# Mutating a minibinder against CheD

The target was the probable chemoreceptor glutamine deamidase CheD from Bacterioplanes sanyensis.

Target sequence: MTTYTVAPGEYRVSDQSSVILKTLLGSCVAVCLYDERVHVFGMNHFLLALDKYHQQSSVSGRYGIHAMELLINAMLKRGAEKKRMKAKVFGGANVLNQIGQQHFNIGQANVEFAFDFLQQEAIPVSSHDVGGENGRTILFDGSDLGVYVRLIDGRQQAQLLVEDESQWLSRQQQQQQRQPAGTVVFWDD

Starting minibinder: DTWWRYYNPGDAEDGYAAYKILFRAQRRMKEGDKAEARRLLEELLERPIPEASKEQTREYLRKLQ

Predicted complex (target, then binder):
Amino acid sequence: MTTYTVAPGEYRVSDQSSVILKTLLGSCVAVCLYDERVHVFGMNHFLLALDKYHQQSSVSGRYGIHAMELLINAMLKRGAEKKRMKAKVFGGANVLNQIGQQHFNIGQANVEFAFDFLQQEAIPVSSHDVGGENGRTILFDGSDLGVYVRLIDGRQQAQLLVEDESQWLSRQQQQQQRQPAGTVVFWDD
Amino acid sequence: DTWWRYYNPGDAEDGYAAYKILFRAQRRMKEGDKAEARRLLEELLERPIPEASKEQTREYLRKLQ
């Protein structure tokens, strides 16, 4: 068994049953895609950037589209077909609310984006574990294509998640200002 | 000591509707509207959702008493 961690802004795809894809989610979202027929599976990890008022913007939407495009296209390159893909959606916790610093629910916004995208692309969502007040550890197991979810307990861990996500958001906003979100491109299967 | 929730690849549920009901219920819980939160969570339990999702929903219901 080989475990690969998928960090914020990353994605990974595999066709090997010995692979586990792991991630840690606060208000971020992970989308798990799989094609059971050819045993291709993948996971991304993203968080929508905020504008200066901590609200979502059109730039954030284009970043989310790009993150989903990268994952889907990587699946297609491994032999998956879009019409056979299924999704599971995880994360979107309100972890800033646990520390009493924020009333905007960025986690919900991330989840809503993921579901809206998947629905528009006609990729069924077979299950989800989203929202709430706790972060999550996610294991996407290549052996059975199932997903294990465990809540992250404790205020100190919530604070660390907030710090990590805040730093990543700051870096992502700077990168989005220098690189446009780009066009959504899907490979024909 | 939290347990792992498991979501199998064969799950085939109405994910688009179920998550909306869940978020509405979570919102009502934060607002202190326990009656509406309970109603929404009970509605969610009646839908074809995975067992892990039912377990999560029952945990929320227990918090409402």
């Amino acid at each position: 068994m080989t475990t690969y961690t998928v960090a914020p802004g990353e994605y990974r795809v595999s066709d090997q049953s010995s692979v586990i894809l792991k991630t840690l989610l606060g208000s971020c979202v992970a989308v798990c895609l799989y094609d059971e027929r050819v045993h291709v599976f993948g996971m991304n990890h993203f968080l929508l950037a905020l504008d200066k008022y901590h609200q979502q913007s059109s730039v954030s939407g284009r970043y989310g589209i790009h993150a989903m495009e990268l994952l889907i296209n990587a699946m297609l390159k491994r032999g998956a077909e879009k019409k056979r893909m299924k999704a599971k959606v995880f994360g979107g916790a309100n972890v800033l609310n646990q520390i009493g610093q924020q009333h905007f629910n960025i986690g919900q916004a991330n989840v809503e984006f993921a579901f809206d995208f998947l629905q528009q692309e006609a990729i069924p969502v077979s299950s989800h574990d989203v929202g709430g007040e706790n972060g999550r550890t996610i294991l996407f197991d290549g052996s059975d294509l199932g997903v294990y979810v465990r809540l992250i307990d404790g205020r100190q861990q919530a604070q660390l998640l907030v710090e990590d996500e805040s730093q990543w958001l700051s870096r992502q906003q700077q990168q989005q200002q220098r690189q446009p979100a780009g066009t959504v491109v899907f490979w024909d299967d | 000591d939290t347990w792992w929730r498991y979501y199998n690849p064969g799950d085939a549920e109405d994910g688009y509707a179920a998550y909306k009901i869940l978020f509405r219920a979570q919102r009502r819980m934060k607002e202190g509207d326990k009656a509406e939160a309970r109603r929404l969570l009970e509605e969610l339990l009646e839908r074809p959702i995975p067992e892990a999702s039912k377990e999560q929903t029952r945990e929320y219901l227990r918090k409402l008493q």

All structures and binding changes described here were computed, not measured.

## Asn8 to His

Binder Asn8, in a loop, hydrogen-bonded through its backbone to the target's Lys88. With His there, the variant ranked higher and became the baseline. The backbone bond remained, and binder Gln26 gained a hydrogen bond to the backbone of target Val130. Nothing at position 8 itself explained the gain.

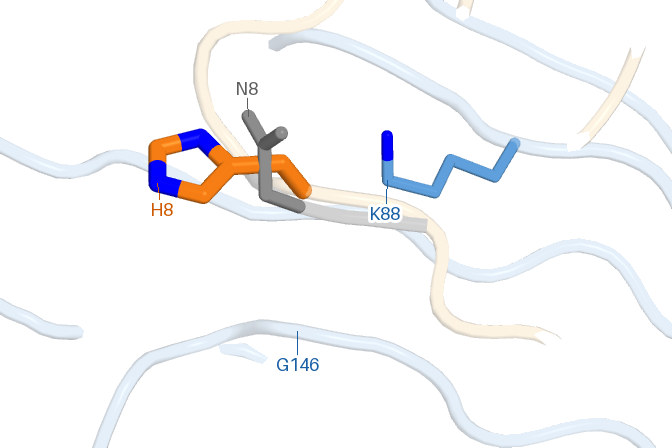
Asn8 to His near target Lys88 and Gly146, with the old side chain gray, the new one orange and target residues blue. Each close-up shows one of several predicted models, with close polar atoms joined by dashes; the description keeps to bonds found in a majority of the models.

## Tyr6 to Lys

On the binder's strand, Tyr6 hydrogen-bonded to target Asp144 and lay against Gly146 and Tyr148. Predicted affinity held steady with Lys, so the baseline stayed. Lys formed a salt bridge with Asp144 and both packed against and hydrogen-bonded to Tyr148, probably an even trade for the ring's contacts.

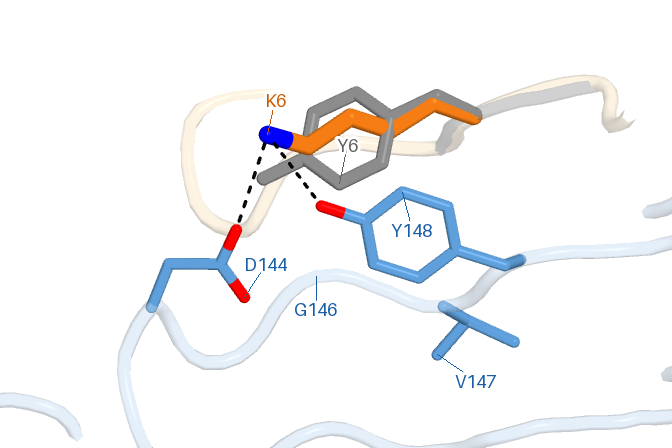
Tyr6 to Lys beside target Asp144, Gly146 and Tyr148.

## Arg5 to Lys, Tyr6 to Lys and Ala18 to Asn

Binder Arg5 paired backbone to backbone with target Val149 and formed a salt bridge with Asp129, close to the like-charged Arg136. Tyr6 still met Asp144 and Tyr148, while Ala18, in the first helix, grazed target His128.

The variant scored above the baseline, and all three mutations were kept. Lys5 retained only the backbone pairing, Lys6 again bridged to Asp144, and Asn18 remained marginal. Binder Glu13, Gly15 and Tyr16 gained hydrogen bonds to the backbone of target Ser126, Val125 and Leu118, respectively. Better seating of this stretch may have helped, but no single mutation could be credited.

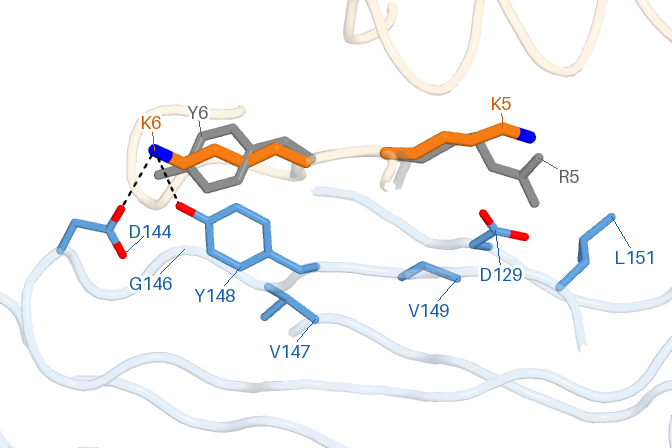
Arg5 to Lys and Tyr6 to Lys near target Asp129, Asp144, Tyr148 and Val149.

## Lys5 to Arg

Binder Lys5 held target Val149 through its backbone alone. Restoring Arg left the ranking about level, and Lys stayed. The salt bridge to target Asp129 returned, but so did the proximity to Arg136, so attraction and repulsion may have cancelled.

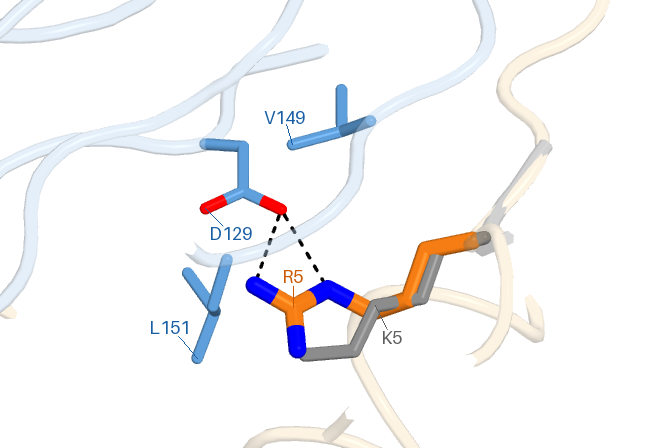
Lys5 to Arg near target Asp129, Val149 and Leu151.

## Ala12 to Gly, Leu22 to Tyr and Lys30 to Ile

The binder's loop residue Ala12 brushed target Ser126. In the first helix, Leu22 lightly touched target His128 and Val130, and Lys30 formed a salt bridge with Glu133.

Predicted affinity fell sharply, and the variant was dropped. Tyr22 packed against Val130 and hydrogen-bonded to its backbone, but Gly12 and Ile30 made no lasting contact. Binder Asp11 also let go of target Ser126 and Ser127. A looser loop or the missing salt bridge could have been responsible.

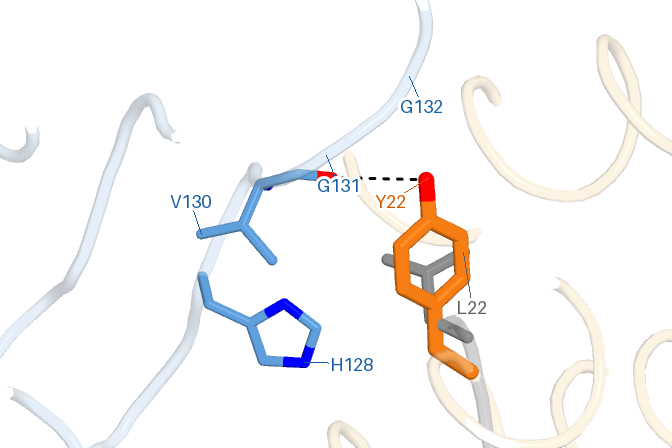
Leu22 to Tyr beside target His128, Val130 and Gly131.

## Trp4 to Met, His8 to Trp and Asp11 to Asn

Binder Trp4, just before the strand, lay across target Thr137, Leu139, Tyr148, Val149 and Arg150. His8 made its backbone bond to target Lys88, while Asp11 formed a salt bridge with that lysine and touched Ser126 and Ser127.

This variant ranked far lower and was discarded. It could not be placed reliably on the target, leaving no contacts to interpret. Losing a broad ring and a charge together was a plausible cause, though the bulk of Trp8 might also have mattered.

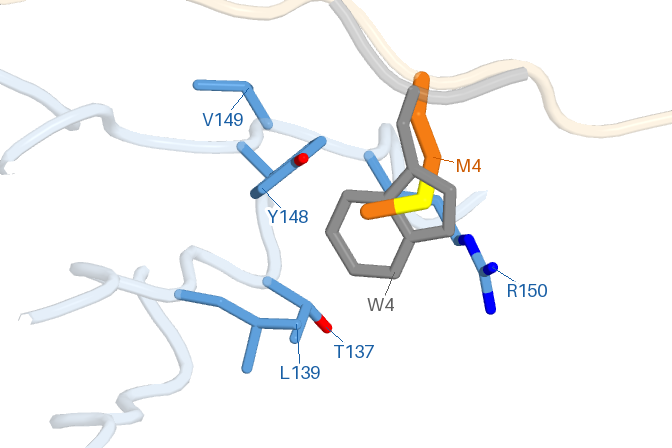
Trp4 to Met near target Thr137, Leu139, Tyr148 and Arg150.

## Trp4 to Phe, Tyr19 to Phe and Lys30 to Leu

Binder Trp4 covered the patch around target Leu139 and Tyr148. Along the first helix, Tyr19 rested on target Glu112, Phe115 and His128, and Lys30 paired with Glu133.

The combination scored far below the baseline, which was retained. Again, no trustworthy binding arrangement emerged. Phe may have been too small to replace Trp4, and Leu could not form a salt bridge, but these effects were not separated.

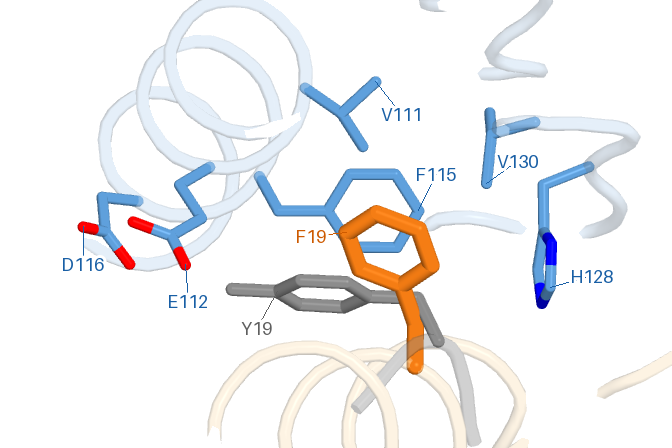
Tyr19 to Phe near target Glu112, Phe115 and His128.

## Lys6 to Trp, Phe23 to Trp and Gln26 to Glu

Binder Lys6 engaged target Asp144 and Tyr148. In the first helix, Phe23 packed against target Gln108, Val111, Val130 and Gly131, and Gln26 hydrogen-bonded to the backbone of Val130 and Gly132.

A large fall in predicted affinity ruled the variant out. Trp6 kept a hydrogen bond to Tyr148 but merely packed against Asp144. Trp23 held Gln108 and bonded to target Glu112, losing the valines. Glu26 made only glancing contact, perhaps because a carboxylate cannot donate hydrogen bonds to backbone carbonyls. The binder's Lys30 salt bridge and Glu13 backbone bond vanished too, so the damage had several possible sources.

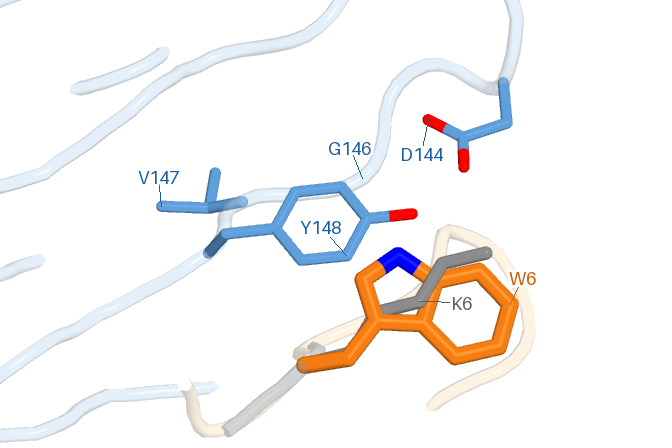
Lys6 to Trp beside target Asp144, Gly146 and Tyr148.

## Asp11 to Met

In its loop, binder Asp11 paired with target Lys88, hydrogen-bonded to Ser127 and packed against Ser126. Met ranked far lower, so Asp stayed. The new side chain only skimmed Ser126, and binder Glu13 lost its hold on both serines. This single mutation suggested that a short, charged side chain both complemented Lys88 and secured the neighboring loop.

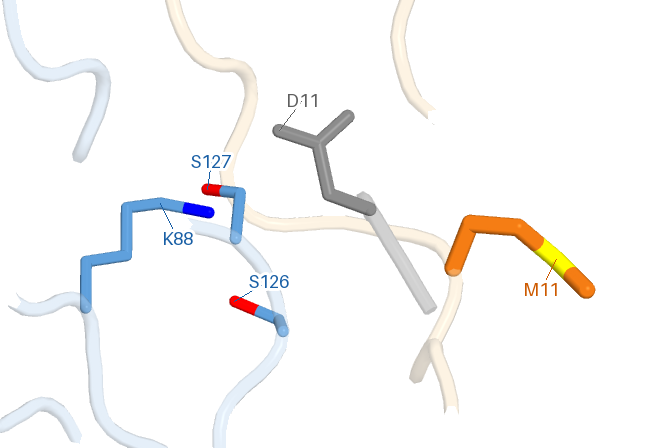
Asp11 to Met near target Lys88, Ser126 and Ser127.

## Lys6 to Phe

Binder Lys6 linked the strand to target Asp144 by a salt bridge and to Tyr148 by a hydrogen bond and packing. With Phe, the design scored far below the baseline and was set aside. Its position on the target was too uncertain to yield contacts. Since Tyr and Lys had performed alike, the likely requirement was a polar tip able to bond to Asp144, which Phe lacks and Trp had not supplied.

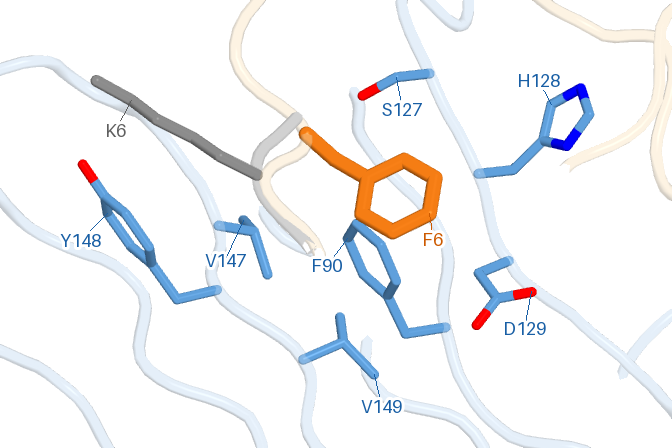
Lys6 to Phe, shown with target residues including Val147, Tyr148 and Val149.

## Trp3 to Pro, Asn18 to Thr and Gln56 to Asn

Near the binder's N-terminus, Trp3 made slight contact with target Val149 and Arg150. Asn18 grazed target His128, and Gln56, in the third helix, hydrogen-bonded to target Asp129.

Predicted affinity rose, making this the new baseline. Pro3 remained peripheral, Thr18 gained a hydrogen bond to His128, and Asn56 kept the bond to Asp129. Binder Thr2 now packed against target Leu151 and Asp153 and bonded to the Leu151 backbone. Proline may have steadied the terminus while threonine added a polar anchor, but neither was tested alone.

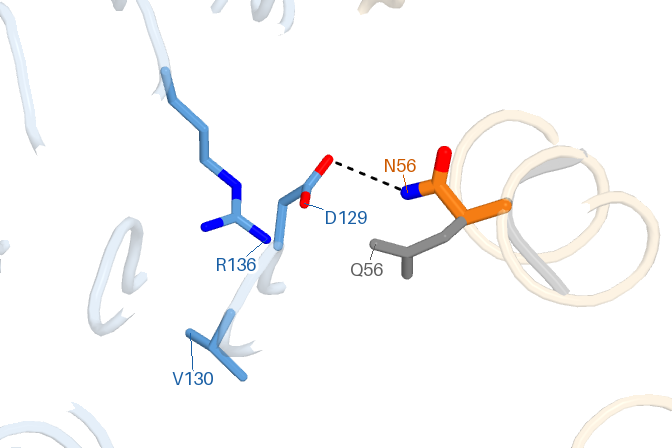
Gln56 to Asn near target Asp129, Val130 and Arg136.

## Glu13 to Asp

The binder's loop residue Glu13 paired backbone to backbone with target Ser126, packed against Ser127 and hydrogen-bonded to His128. Asp ranked about the same and was not adopted. It lost the packing but preserved the hydrogen bonds, which apparently mattered more than side-chain length.

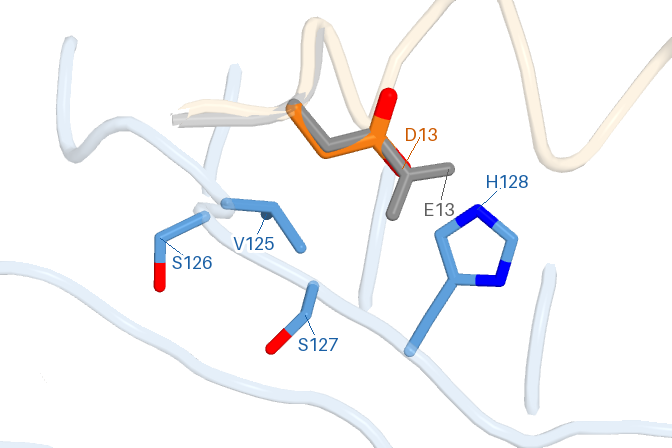
Glu13 to Asp beside target Ser126, Ser127 and His128.

## Lys5 to Glu, Tyr7 to Glu and Tyr16 to His

Binder Lys5 and Tyr7 paired with the backbone of target Val149 and Val147. The Tyr7 ring sat among target Lys88, Phe90, Ser127, His128 and Val149, and the residue hydrogen-bonded to Asp129. Tyr16, in the first helix, touched target Leu118, Gln119, Ile123 and Val125.

The variant fell far below the baseline and was rejected. Strand pairing survived and His16 stayed well engaged, but Glu7 packed only against Phe90 and Ser127, and binder His8 lost its bond to Lys88. Removing the ring and placing acids near Asp129 were plausible causes, though neither was isolated.

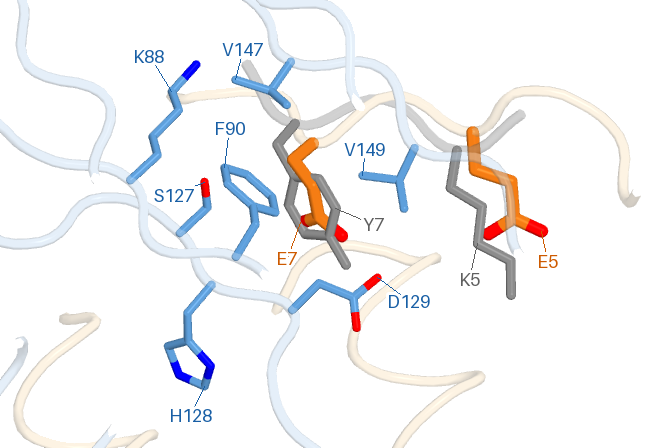
Lys5 to Glu and Tyr7 to Glu near target Lys88, Phe90, Asp129 and Val149.

## Tyr16 to Ala, Phe23 to Ser and Glu46 to Ala

Binder Tyr16 packed against target Leu118, Gln119 and Val125, with hydrogen bonds to the backbone of Leu118 and Ile123. Phe23 covered target Gln108, Val111, Val130 and Gly131. Glu46, in the second helix, had no stable target contact.

Predicted affinity hardly moved, and the baseline stood. Ala16 only brushed target Phe115, while Ser23 and Ala46 made no steady contact. Binder Tyr19 picked up Val111 and Val130, perhaps compensating. Despite their extensive contacts, the two removed rings appeared dispensable in this combination.

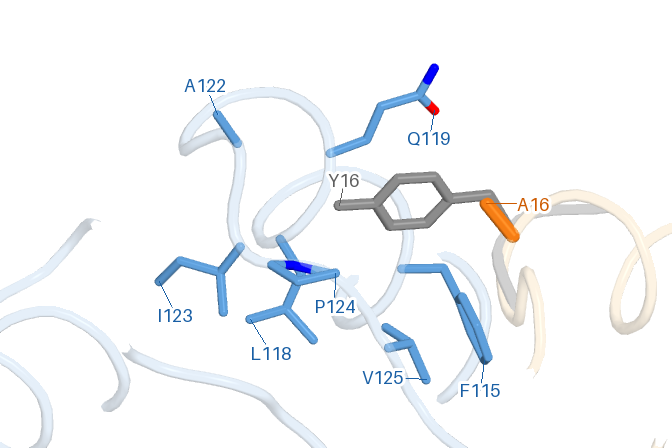
Tyr16 to Ala near target Phe115, Leu118, Gln119 and Val125.

## Tyr19 to Phe

Binder Tyr19 packed against target Glu112, Phe115 and His128, and its backbone hydrogen-bonded to His128. Phe scored level with the baseline, so Tyr remained. Of these contacts, only Glu112 was lost, suggesting that the hydroxyl contributed little. The earlier collapse involving Phe19 therefore more likely arose from Trp4 to Phe or Lys30 to Leu.

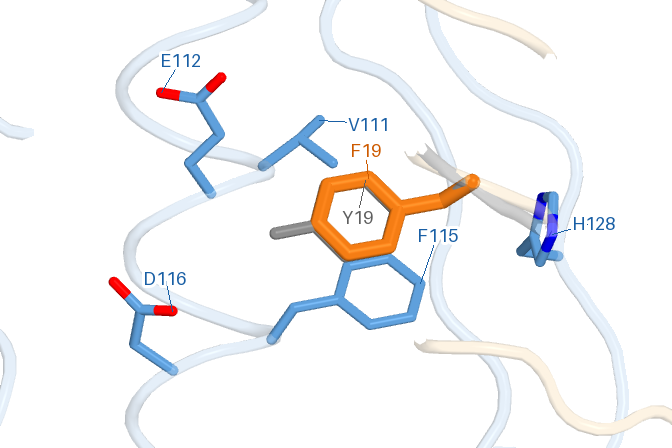
Tyr19 to Phe beside target Glu112, Phe115 and His128.

## The resulting design

The best design carried Trp3 to Pro, Arg5 to Lys, Tyr6 to Lys, Asn8 to His, Ala18 to Thr and Gln56 to Asn. It ranked far higher than the start, with a confidently predicted interface.

Final sequence: DTPWKKYHPGDAEDGYATYKILFRAQRRMKEGDKAEARRLLEELLERPIPEASKENTREYLRKLQ

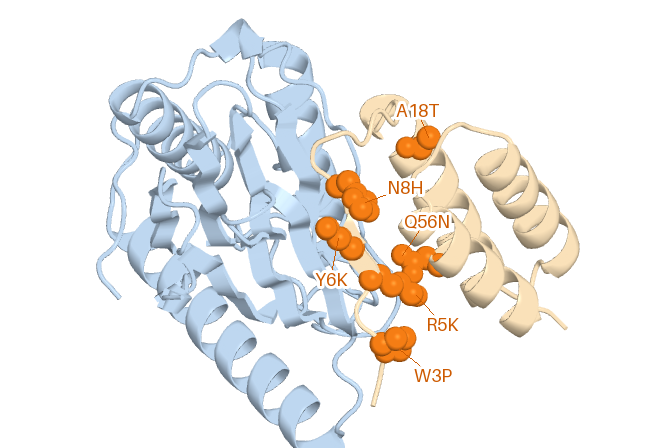
The final complex, with the target pale blue, the binder pale orange and side chains that differ from the start as orange spheres.

## What the predictions favor against CheD

The predictions favor a binder strand paired with target Val147 and Val149, followed by a loop that follows Ser126 to His128. The clearest side-chain needs are Lys or Tyr at binder position 6, to bond with target Asp144, and Asp at position 11, facing target Lys88. Nonpolar replacements at either position are best avoided.

Binder Trp4 over target Leu139 and Tyr148, Tyr7 beside Phe90, Gln26 against the backbone around Gly131, and Lys30 opposite Glu133 also look worth preserving. Every variant that changed one of them ranked far lower, although each carried other mutations. His8 helped on its own, whereas Pro3, Thr18 and Asn56 were favored only as a group.

There is more freedom elsewhere in the binder: Lys or Arg at position 5, Glu or Asp at 13, Tyr or Phe at 19, and, in the combination tested, small residues at 16 and 23.